Client: What is the starting design, and how does it sit?

Consultant: It is a nanobody against a methyltransferase-domain-containing protein from Agaricomycetes. Every structure and effect here is computed rather than measured.

Client: These are the sequences, numbered sequentially along each chain.

Target: MDDFLSDTAALFGDVPHDDGTIRYGPLVLTVAPKEGKANTLLADHLFSPSLLLAELIERGLISLERKTVVELGAGCALPSLLSATLINSPSLLVITDYPDQGIIRNLTENVARNRAHYQEACSVNTAGYEWGQDASPLLEGASDHSDGFDVVIMSDLLHFDSSHDVLLQSLISLLRRTSSARAYIAAGKYTPPHVCDHFVQEARRAGIVMDEGEVEGVWRGSLEVSGGGLDREQLGVRKSMCRWWIGRWENPAAK

Nanobody: QVQLQESGGGLVQAGGSLRLSCAASGSIFNIFAMGWYRQAPGKQRELVAAIFRSGFIFYANSVKGRFTISRDNAANTVYLQMNSLKPEDTAVYYCNVLKPRRQSLFEQYWGQGTQVTVSS

The two are predicted to dock like this:
């Protein structure tokens, strides 16, 4: 066996064959087609809020260590799955999206493909979940108490403005009533400002403090990211096209 | 239902310009994004440019600096101004509209396509 030919054969075996493959550190992820196509017109831009959240988690600016986490509308589940690979991993990830066969299959495949990289102490589950529906099945997976999750992740969901009421209902049902529980919410600037502001205002009326985070125009993650035309400059551009908020209960004891 | 009508294609010499139009009609309230795809013979369909409801714009690297997308919101019409055309821009150009349906789902609508041919 020639060393040159062996290297070449290994490279051919590792080359991704579809346009939807993204690599983030050890993760290899595919993006579910929204209407049957992996490379729909918004694939790269609908993914940008997940890149922002992943960078914040990678850098420790969002800490999920030993927490129970649910992600709504997860897509390829980048922020959740990245957190599972880190030494300071959560104890439980429940990763959800709309109960469509293609969406859930892609999500389940992403979880399975990357399982070797997760911390042993981190349980990773997937579920179909339609916003506004009964959250009990998700809560039973989280704890014996059905108290909610320590963290709710909402990446790139606010452009569904006709669904804000059911999305907020789900957030309220899933966010554990403790002072340390957090919602991490991100949106792309392709979502109009007034649409984002409406959700934030409705969350505040429901007793959830919403503090907008800062976004730097430079990528500061140390893990390698590639695929989809991404390089370090493009990662900075993608990050700068996002807004994000930290949600918490104003009065967690109130019922 | 959304109906899309493209126009403006044709034959043009390399270095020339064309302007494509796509008018959307029907249930056009709440359109999230409008854009242009192209498909050359023997190739897969690729996104060329898109404009979002917010005004955000995307361009493929192969056309950036040469093509300009714009929208007339009152007419629900999207335009693609194509300058400095090259033979490799030869393709059928399709208008696409992305409309939110519900949680994590979009409806896509496609035009019939308009041929652009760039001669050497």
């Amino acid at each position: 066996m020639d060393d040159f030919l062996s290297d070449t054969a290994a490279l051919f075996g590792d080359v991704p064959h579809d346009d939807g493959t993204i690599r983030y550190g050890p993760l290899v992820l595919t993006v579910a087609p929204k209407e049957g196509k992996a490379n729909t017109l918004l694939a790269d831009h609908l993914f940008s809020p997940s890149l922002l959240l992943a960078e914040l988690i990678e850098r420790g600016l969002i800490s999920l260590e030993r927490k129970t986490v649910v992600e709504l509308g997860a897509g390829c589940a980048l922020p959740s799955l990245l957190s599972a690979t880190l030494i300071n991993s959560p104890s439980l990830l429940v990763i959800t999206d709309y109960p469509d066969q293609g969406i859930i299959r892609n999500l389940t495949e992403n979880v399975a493909r990357n399982r070797a990289h997760y911390q042993e102490a981190c349980s990773v589950n997937t579920a179909g979940y339609e916003w506004g529906q009964d959250a009990s099945p998700l809560l039973e997976g989280a704890s014996d108490h059905s108290d909610g999750f320590d963290v709710v992740i909402m990446s790139d969901l606010l452009h569904f403005d006709s669904s804000h009421d059911v999305l907020l209902q789900s957030l309220i049902s899933l966010l554990r009533r403790t002072s340390s529980a957090r919602a991490y919410i991100a949106a792309g600037k392709y979502t109009p400002p007034h649409v984002c502001d409406h959700f934030v205002q409705e969350a505040r009326r429901a007793g959830i403090v919403m503090d907008e985070g800062e976004v730097e125009g430079v990528w500061r993650g140390s893990l390698e990211v590639s695929g989809g035309g991404l390089d370090r400059e493009q990662l900075g551009v993608r990050k700068s096209m996002c807004r994000w908020w930290i949600g918490r209960w104003e009065n967690p004891a109130a019922k | 239902q959304v109906q899309l009508q493209e126009s403006g294609g044709g034959l043009v010499q390399a270095g020339g310009s064309l302007r494509l139009s796509c008018a959307a009609s029907g249930s056009i309230f709440n359109i999230f994004a409008m854009g242009w795809y192209r498909q050359a013979p023997g190739k897969q369909r690729e996104l060329v440019a898109a404009i979002f409801r917010s005004g955000f714009i995307f361009y493929a690297n192969s056309v950036k600096g040469r093509f300009t997308i714009s929208r007339d919101n009152a007419a629900n019409t999207v335009y693609l101004q194509m300058n400095s055309l090259k033979p490799e821009d030869t393709a059928v150009y399709y208008c696409n509209v992305l409309k939110p349906r519900r949680q994590s789902l979009f409806e896509q609508y496609w035009g019939q396509g308009t041929q652009v041919t760039v001669s050497s």

Consultant: The binder's CDR1 and CDR2 gather around the target's Y190, while CDR3 reaches the target's Y98, W131 and F160.

Client: Binder E107, in CDR3, has no steady contact. How does E107H alter recognition?

Consultant: Predicted recognition worsens, and the mutant has no reliable placement. The old contacts don't explain why.

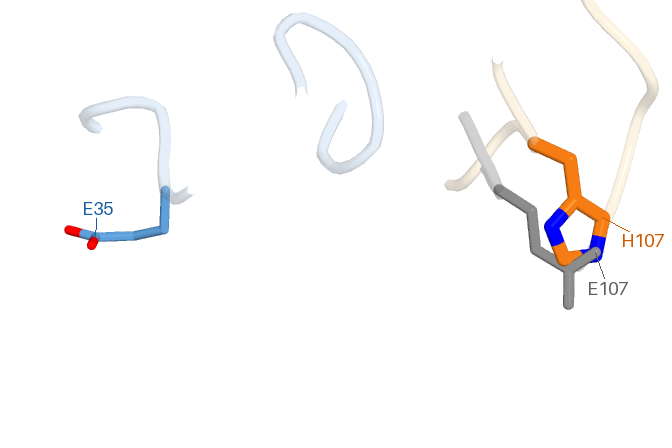
E107H near target E35, with the old side chain gray, the new one orange and target residues blue. Here and below, any dashes link polar atoms that lie close in one sampled model; a bond that most other predictions lack is treated as absent in the text.

Client: In CDR1, N30 grazes target D161 and F32 meets target H159 and Y190. In CDR2, S54 lies against target Y190 and P192, hydrogen-bonding to the Y190 backbone. Would N30G+F32L+S54R lose grip?

Consultant: Yes, its predicted grip loosens, and its position is uncertain. Lost aromatic surface or crowding by arginine could be responsible.

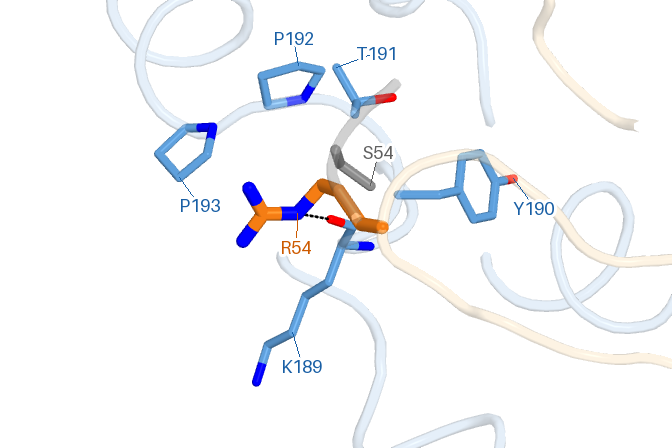
S54R beside target K189 to P193.

Client: Binder Q103, in CDR3, rests against target Y98, E130 and W131 and hydrogen-bonds to the backbone of Y129 and W131. Is Q103W a gain-of-binding mutant?

Consultant: No, it is predicted to lose a great deal, with no convincing pose. Tryptophan probably cannot reproduce the hydrogen bonding of glutamine's amide.

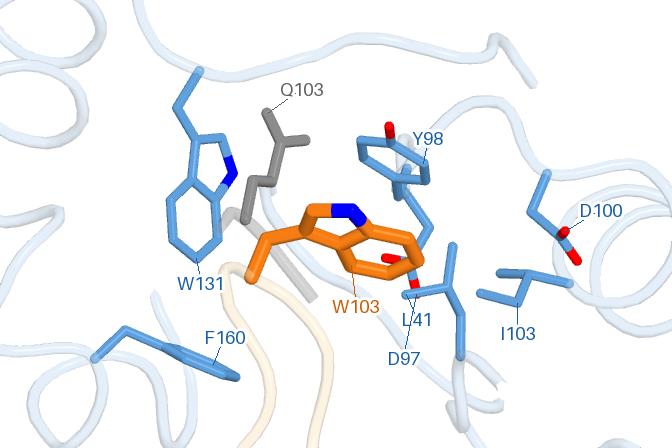
Q103W among target Y98, W131 and F160.

Client: Binder A33 brushes target L41, R53 salt-bridges to D161 and touches P192, and F106 meets K34, H159 and F160. Would A33W+R53Y+F106Y be an upgrade?

Consultant: No, the prediction is more of a wash. The pose shifts: W33 reaches target L42, Y53 lines P192 to H194, and Y106 adds a hydrogen bond to H159. These gains may offset the lost salt bridge. The starting design remains the running best.

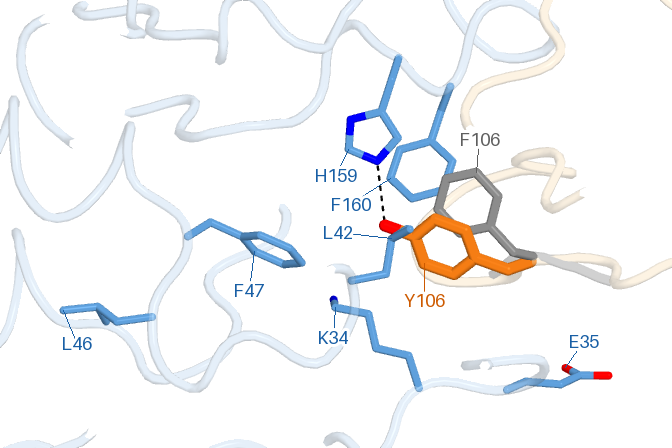
F106Y near target L42, H159 and F160.

Client: Binder S104 hydrogen-bonds to target D97, while F32 and F106 both touch target H159. Is F32L+S104T+F106K worth pursuing?

Consultant: No, it is expected to bind worse, and its pose is unresolved. Removing the aromatic rings may matter, though no replacement is isolated.

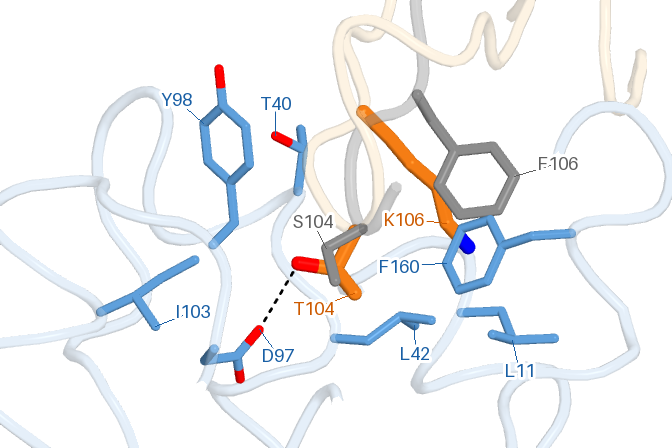
S104T+F106K near target D97, Y98 and F160.

Client: How does Q103Y, replacing the glutamine bonded to the target's backbone, fare against the running best?

Consultant: It fares worse in the prediction, with no dependable placement. A hydroxyl on a rigid ring seems a poor substitute for the amide.

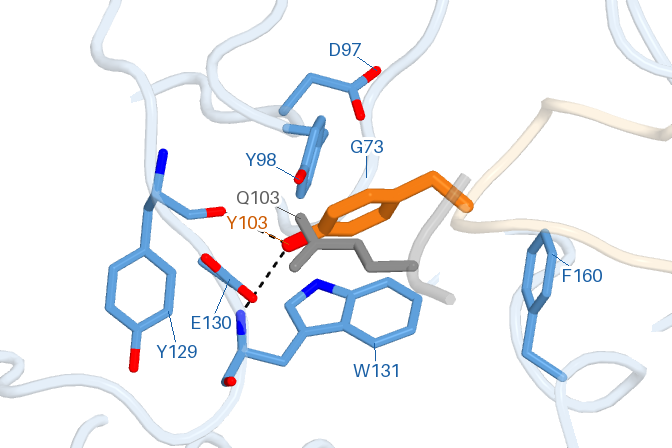
Q103Y near target Y129, E130 and W131.

Client: Binder P100, in CDR3, sits against target F160. How does P100R alter recognition?

Consultant: Modelled recognition worsens, and no clear pose emerges. Proline may both stiffen the loop and suit that nonpolar ring better than arginine does.

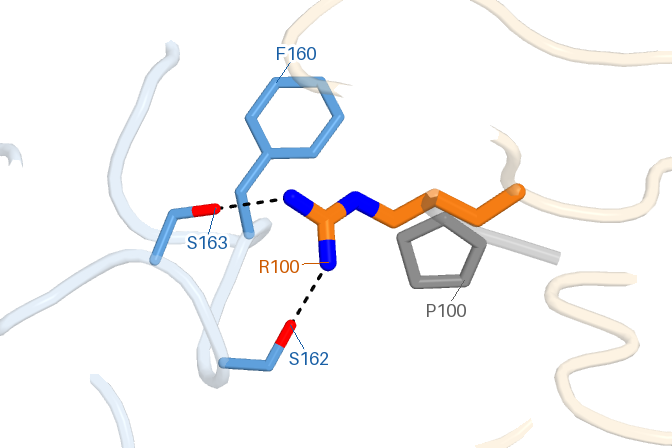
P100R near target F160, S162 and S163.

Client: Binder S54 and S104 hydrogen-bond to target Y190 and D97 respectively, and F106 touches target H159 and F160. Would S54P+S104R+F106L lose grip?

Consultant: Yes, its predicted grip loosens sharply, leaving the pose in doubt. Both serine hydroxyls and an aromatic ring go at once, so the cause is unclear.

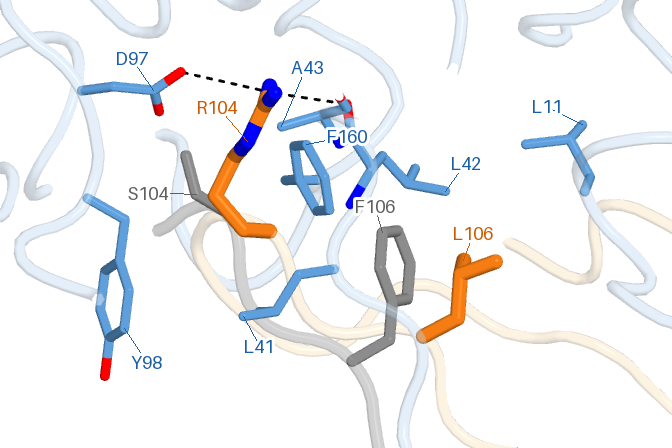
S104R+F106L near target D97, Y98 and F160.

Client: Does Q103I, replacing the binder's glutamine beside target W131, gain binding?

Consultant: No, it loses heavily in the prediction and has no trustworthy pose. Isoleucine, tyrosine and tryptophan all falling short suggests a need for the slender polar amide.

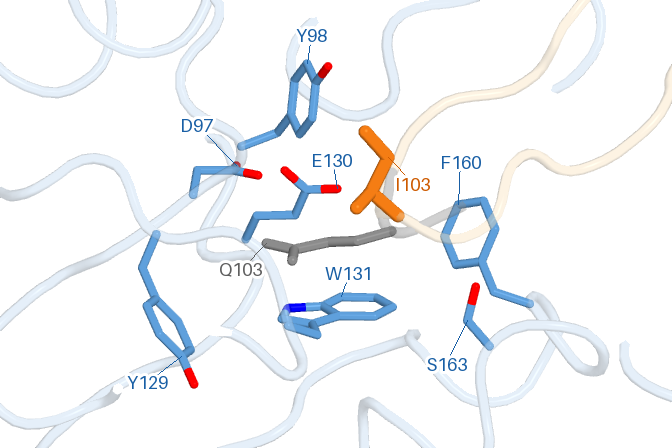
Q103I near target Y98, Y129 and W131.

Client: Binder R102 lies against target Y98, hydrogen-bonds to it and salt-bridges to E130. Would R102G be an upgrade?

Consultant: No, a predicted downgrade, with uncertain placement. Glycine removes those side-chain contacts and may make CDR3 too flexible here.

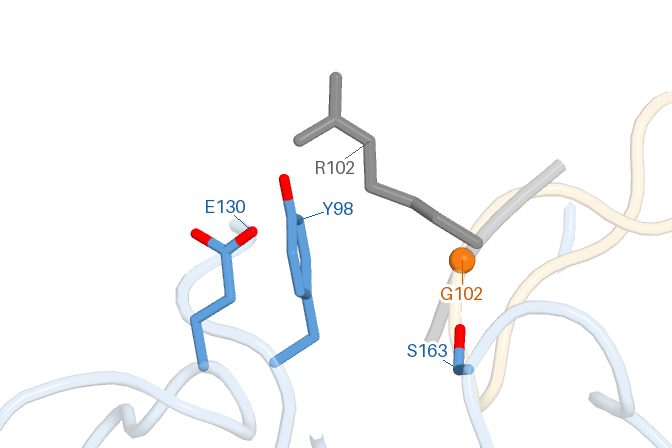
R102G laid onto the earlier design's pose, with target Y98, E130 and S163.

Client: Binder L105 also leans on target Y98. Is L105G worth pursuing?

Consultant: Yes, it is predicted to bind better and becomes the running best. G105 only skims target F160, but the pose shifts. Binder R102 gains a backbone hydrogen bond to target S163, F106 reaches A43 and Q108 reaches T40, while Q103 loses its bond to Y129. Removing leucine probably lets the loop resettle.

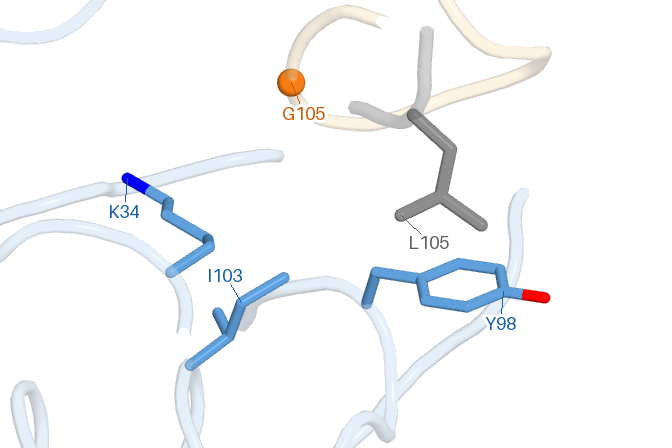
L105G near target K34, Y98 and I103.

Client: In CDR2, F56 now touches target Y190 and M241, and F58 touches target T8, A9 and F12. Binder R102 has that bond to S163. How does F56M+F58L+R102E fare?

Consultant: It fares better in the prediction, so these replacements join L105G in the running best. M56 keeps the same partners, and L58 keeps target T8 and F12. E102 retains the backbone bond, though it sits near the like-charged target E130. Non-aromatic side chains may fit the CDR2 patches better, but no single replacement can be credited.

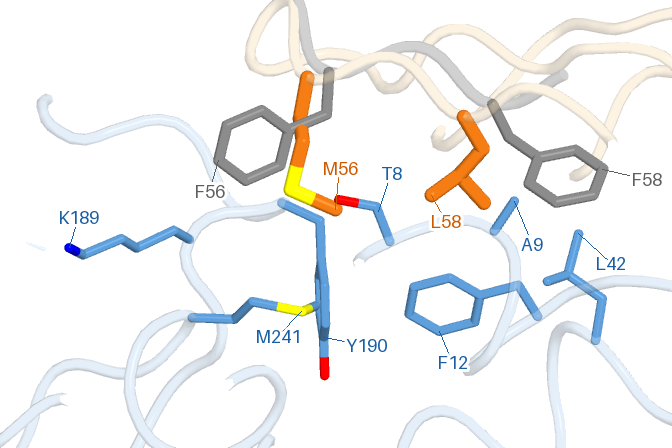
F56M+F58L near target T8, F12, Y190 and M241.

Client: Binder F32 now meets target L46, H159 and Y190, L58 meets T8 and F12, and R101 grazes F160. How does F32L+L58I+R101K alter recognition?

Consultant: Predicted recognition worsens. L32 keeps only target L46, I58 moves to H45, and K101 still just grazes F160. Binder S104 regains its bond to target D97, which apparently cannot make up for the lost packing.

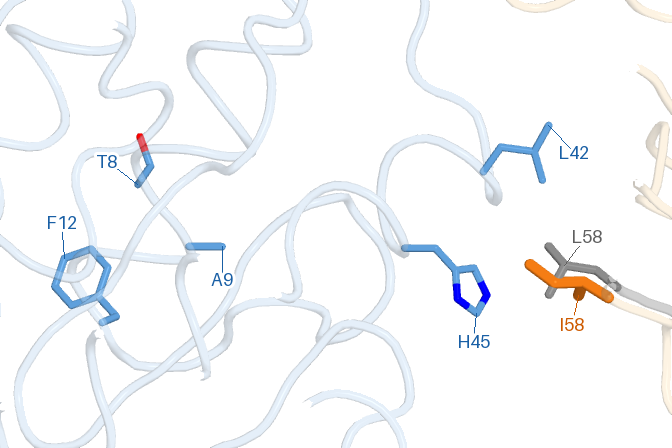
L58I near target T8, F12 and H45.

Client: In the running best, S104 rests on target Y98. Would S104M lose grip?

Consultant: No, its predicted grip stays about the same, so it is not carried forward. The pose shifts and methionine also reaches target D100 and I103. There seems to be room there, but little reward for filling it.

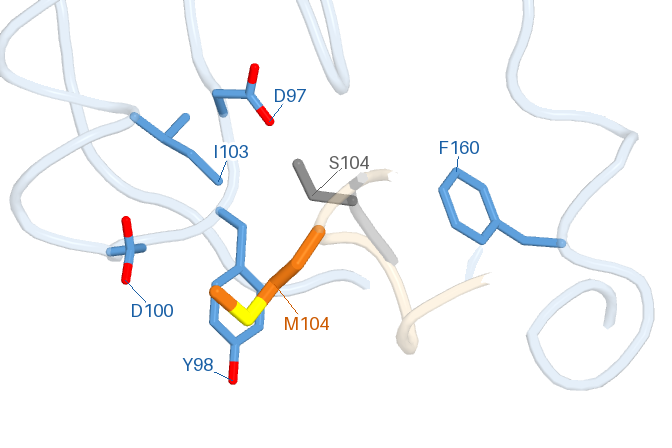
S104M near target Y98, D100 and I103.

Client: Binder F32 touches target L46, H159 and Y190, R53 pairs with D161, and L58 touches T8 and F12. Does F32W+R53L+L58Y gain binding?

Consultant: No, the predicted loss is large. In a shifted pose, W32 trades target L46 for L11, L53 keeps P192 without the salt bridge, and Y58 keeps only T8. Binder A33 and Y37 reach target F12 instead. Extra bulk and the lost charge may both contribute.

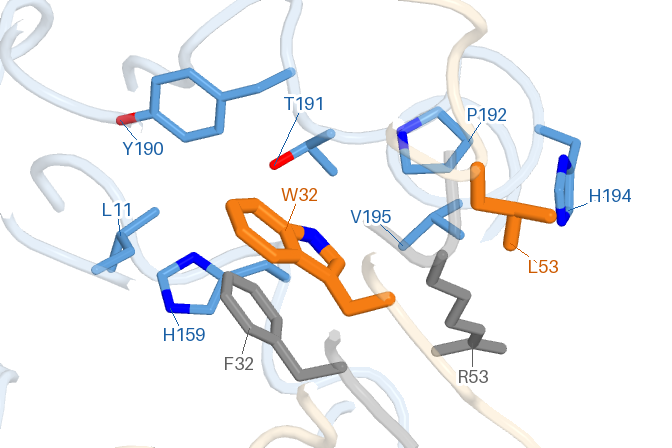
F32W+R53L near target H159, Y190 and P192.

Client: Binder S54 now hydrogen-bonds to the backbone of target K189 and Y190 and touches P192. Would S54D be an upgrade?

Consultant: No, a large predicted downgrade, with no credible pose. Serine probably donates a hydrogen bond to backbone carbonyls in a tight space, which aspartate would repel. The earlier arginine and proline would also fit such a site poorly.

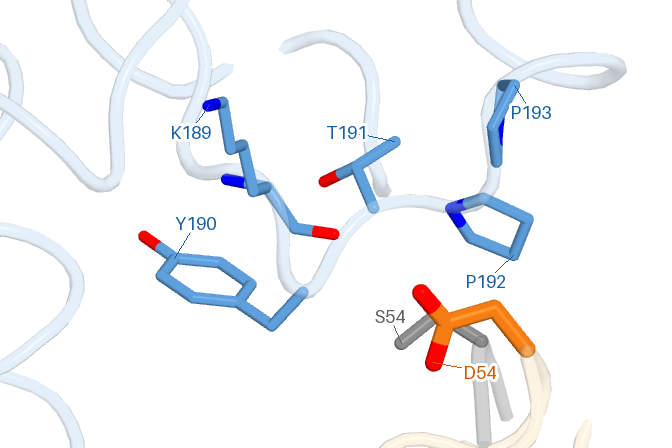
S54D beside target K189, Y190 and P192.

Client: Which design is best overall?

Consultant: F56M+F58L+R102E+L105G is predicted to bind far better than the start, with moderate confidence in its interface.

Final sequence: QVQLQESGGGLVQAGGSLRLSCAASGSIFNIFAMGWYRQAPGKQRELVAAIFRSGMILYANSVKGRFTISRDNAANTVYLQMNSLKPEDTAVYYCNVLKPREQSGFEQYWGQGTQVTVSS

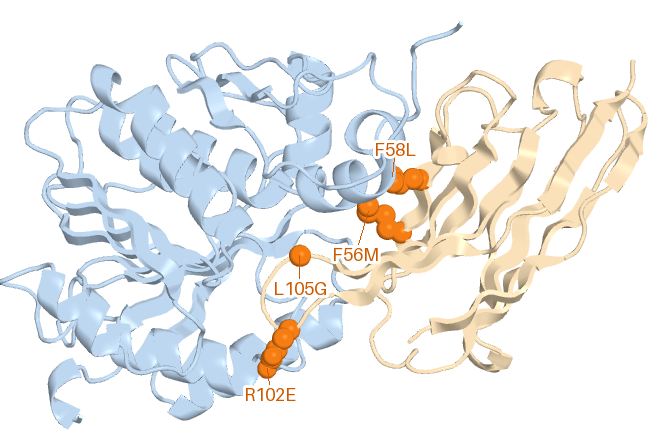
The final complex, with the target pale blue, the binder pale orange and changed side chains as orange spheres.

Client: What does this target want from a binder?

Consultant: The predictions favor a glutamine at binder 103 against target W131, a small hydrogen-bond donor at 54 beside Y190, and proline at 100 on F160. They also favor glycine at 105, apparently to let CDR3 settle.

Less certain, because they come from combined replacements, are phenylalanine at binder 32 and an aromatic at 106 around target H159, arginine at 53 facing D161, methionine at 56 near M241, and leucine at 58 on F12. Binder 104 tolerates methionine, and 102 accepts glutamate in the final combination.

They argue against rings or isoleucine at 103, aspartate at 54, arginine at 100 and, in the starting loop, glycine at 102 or histidine at 107. Adding contacts alone does not ensure better predicted binding.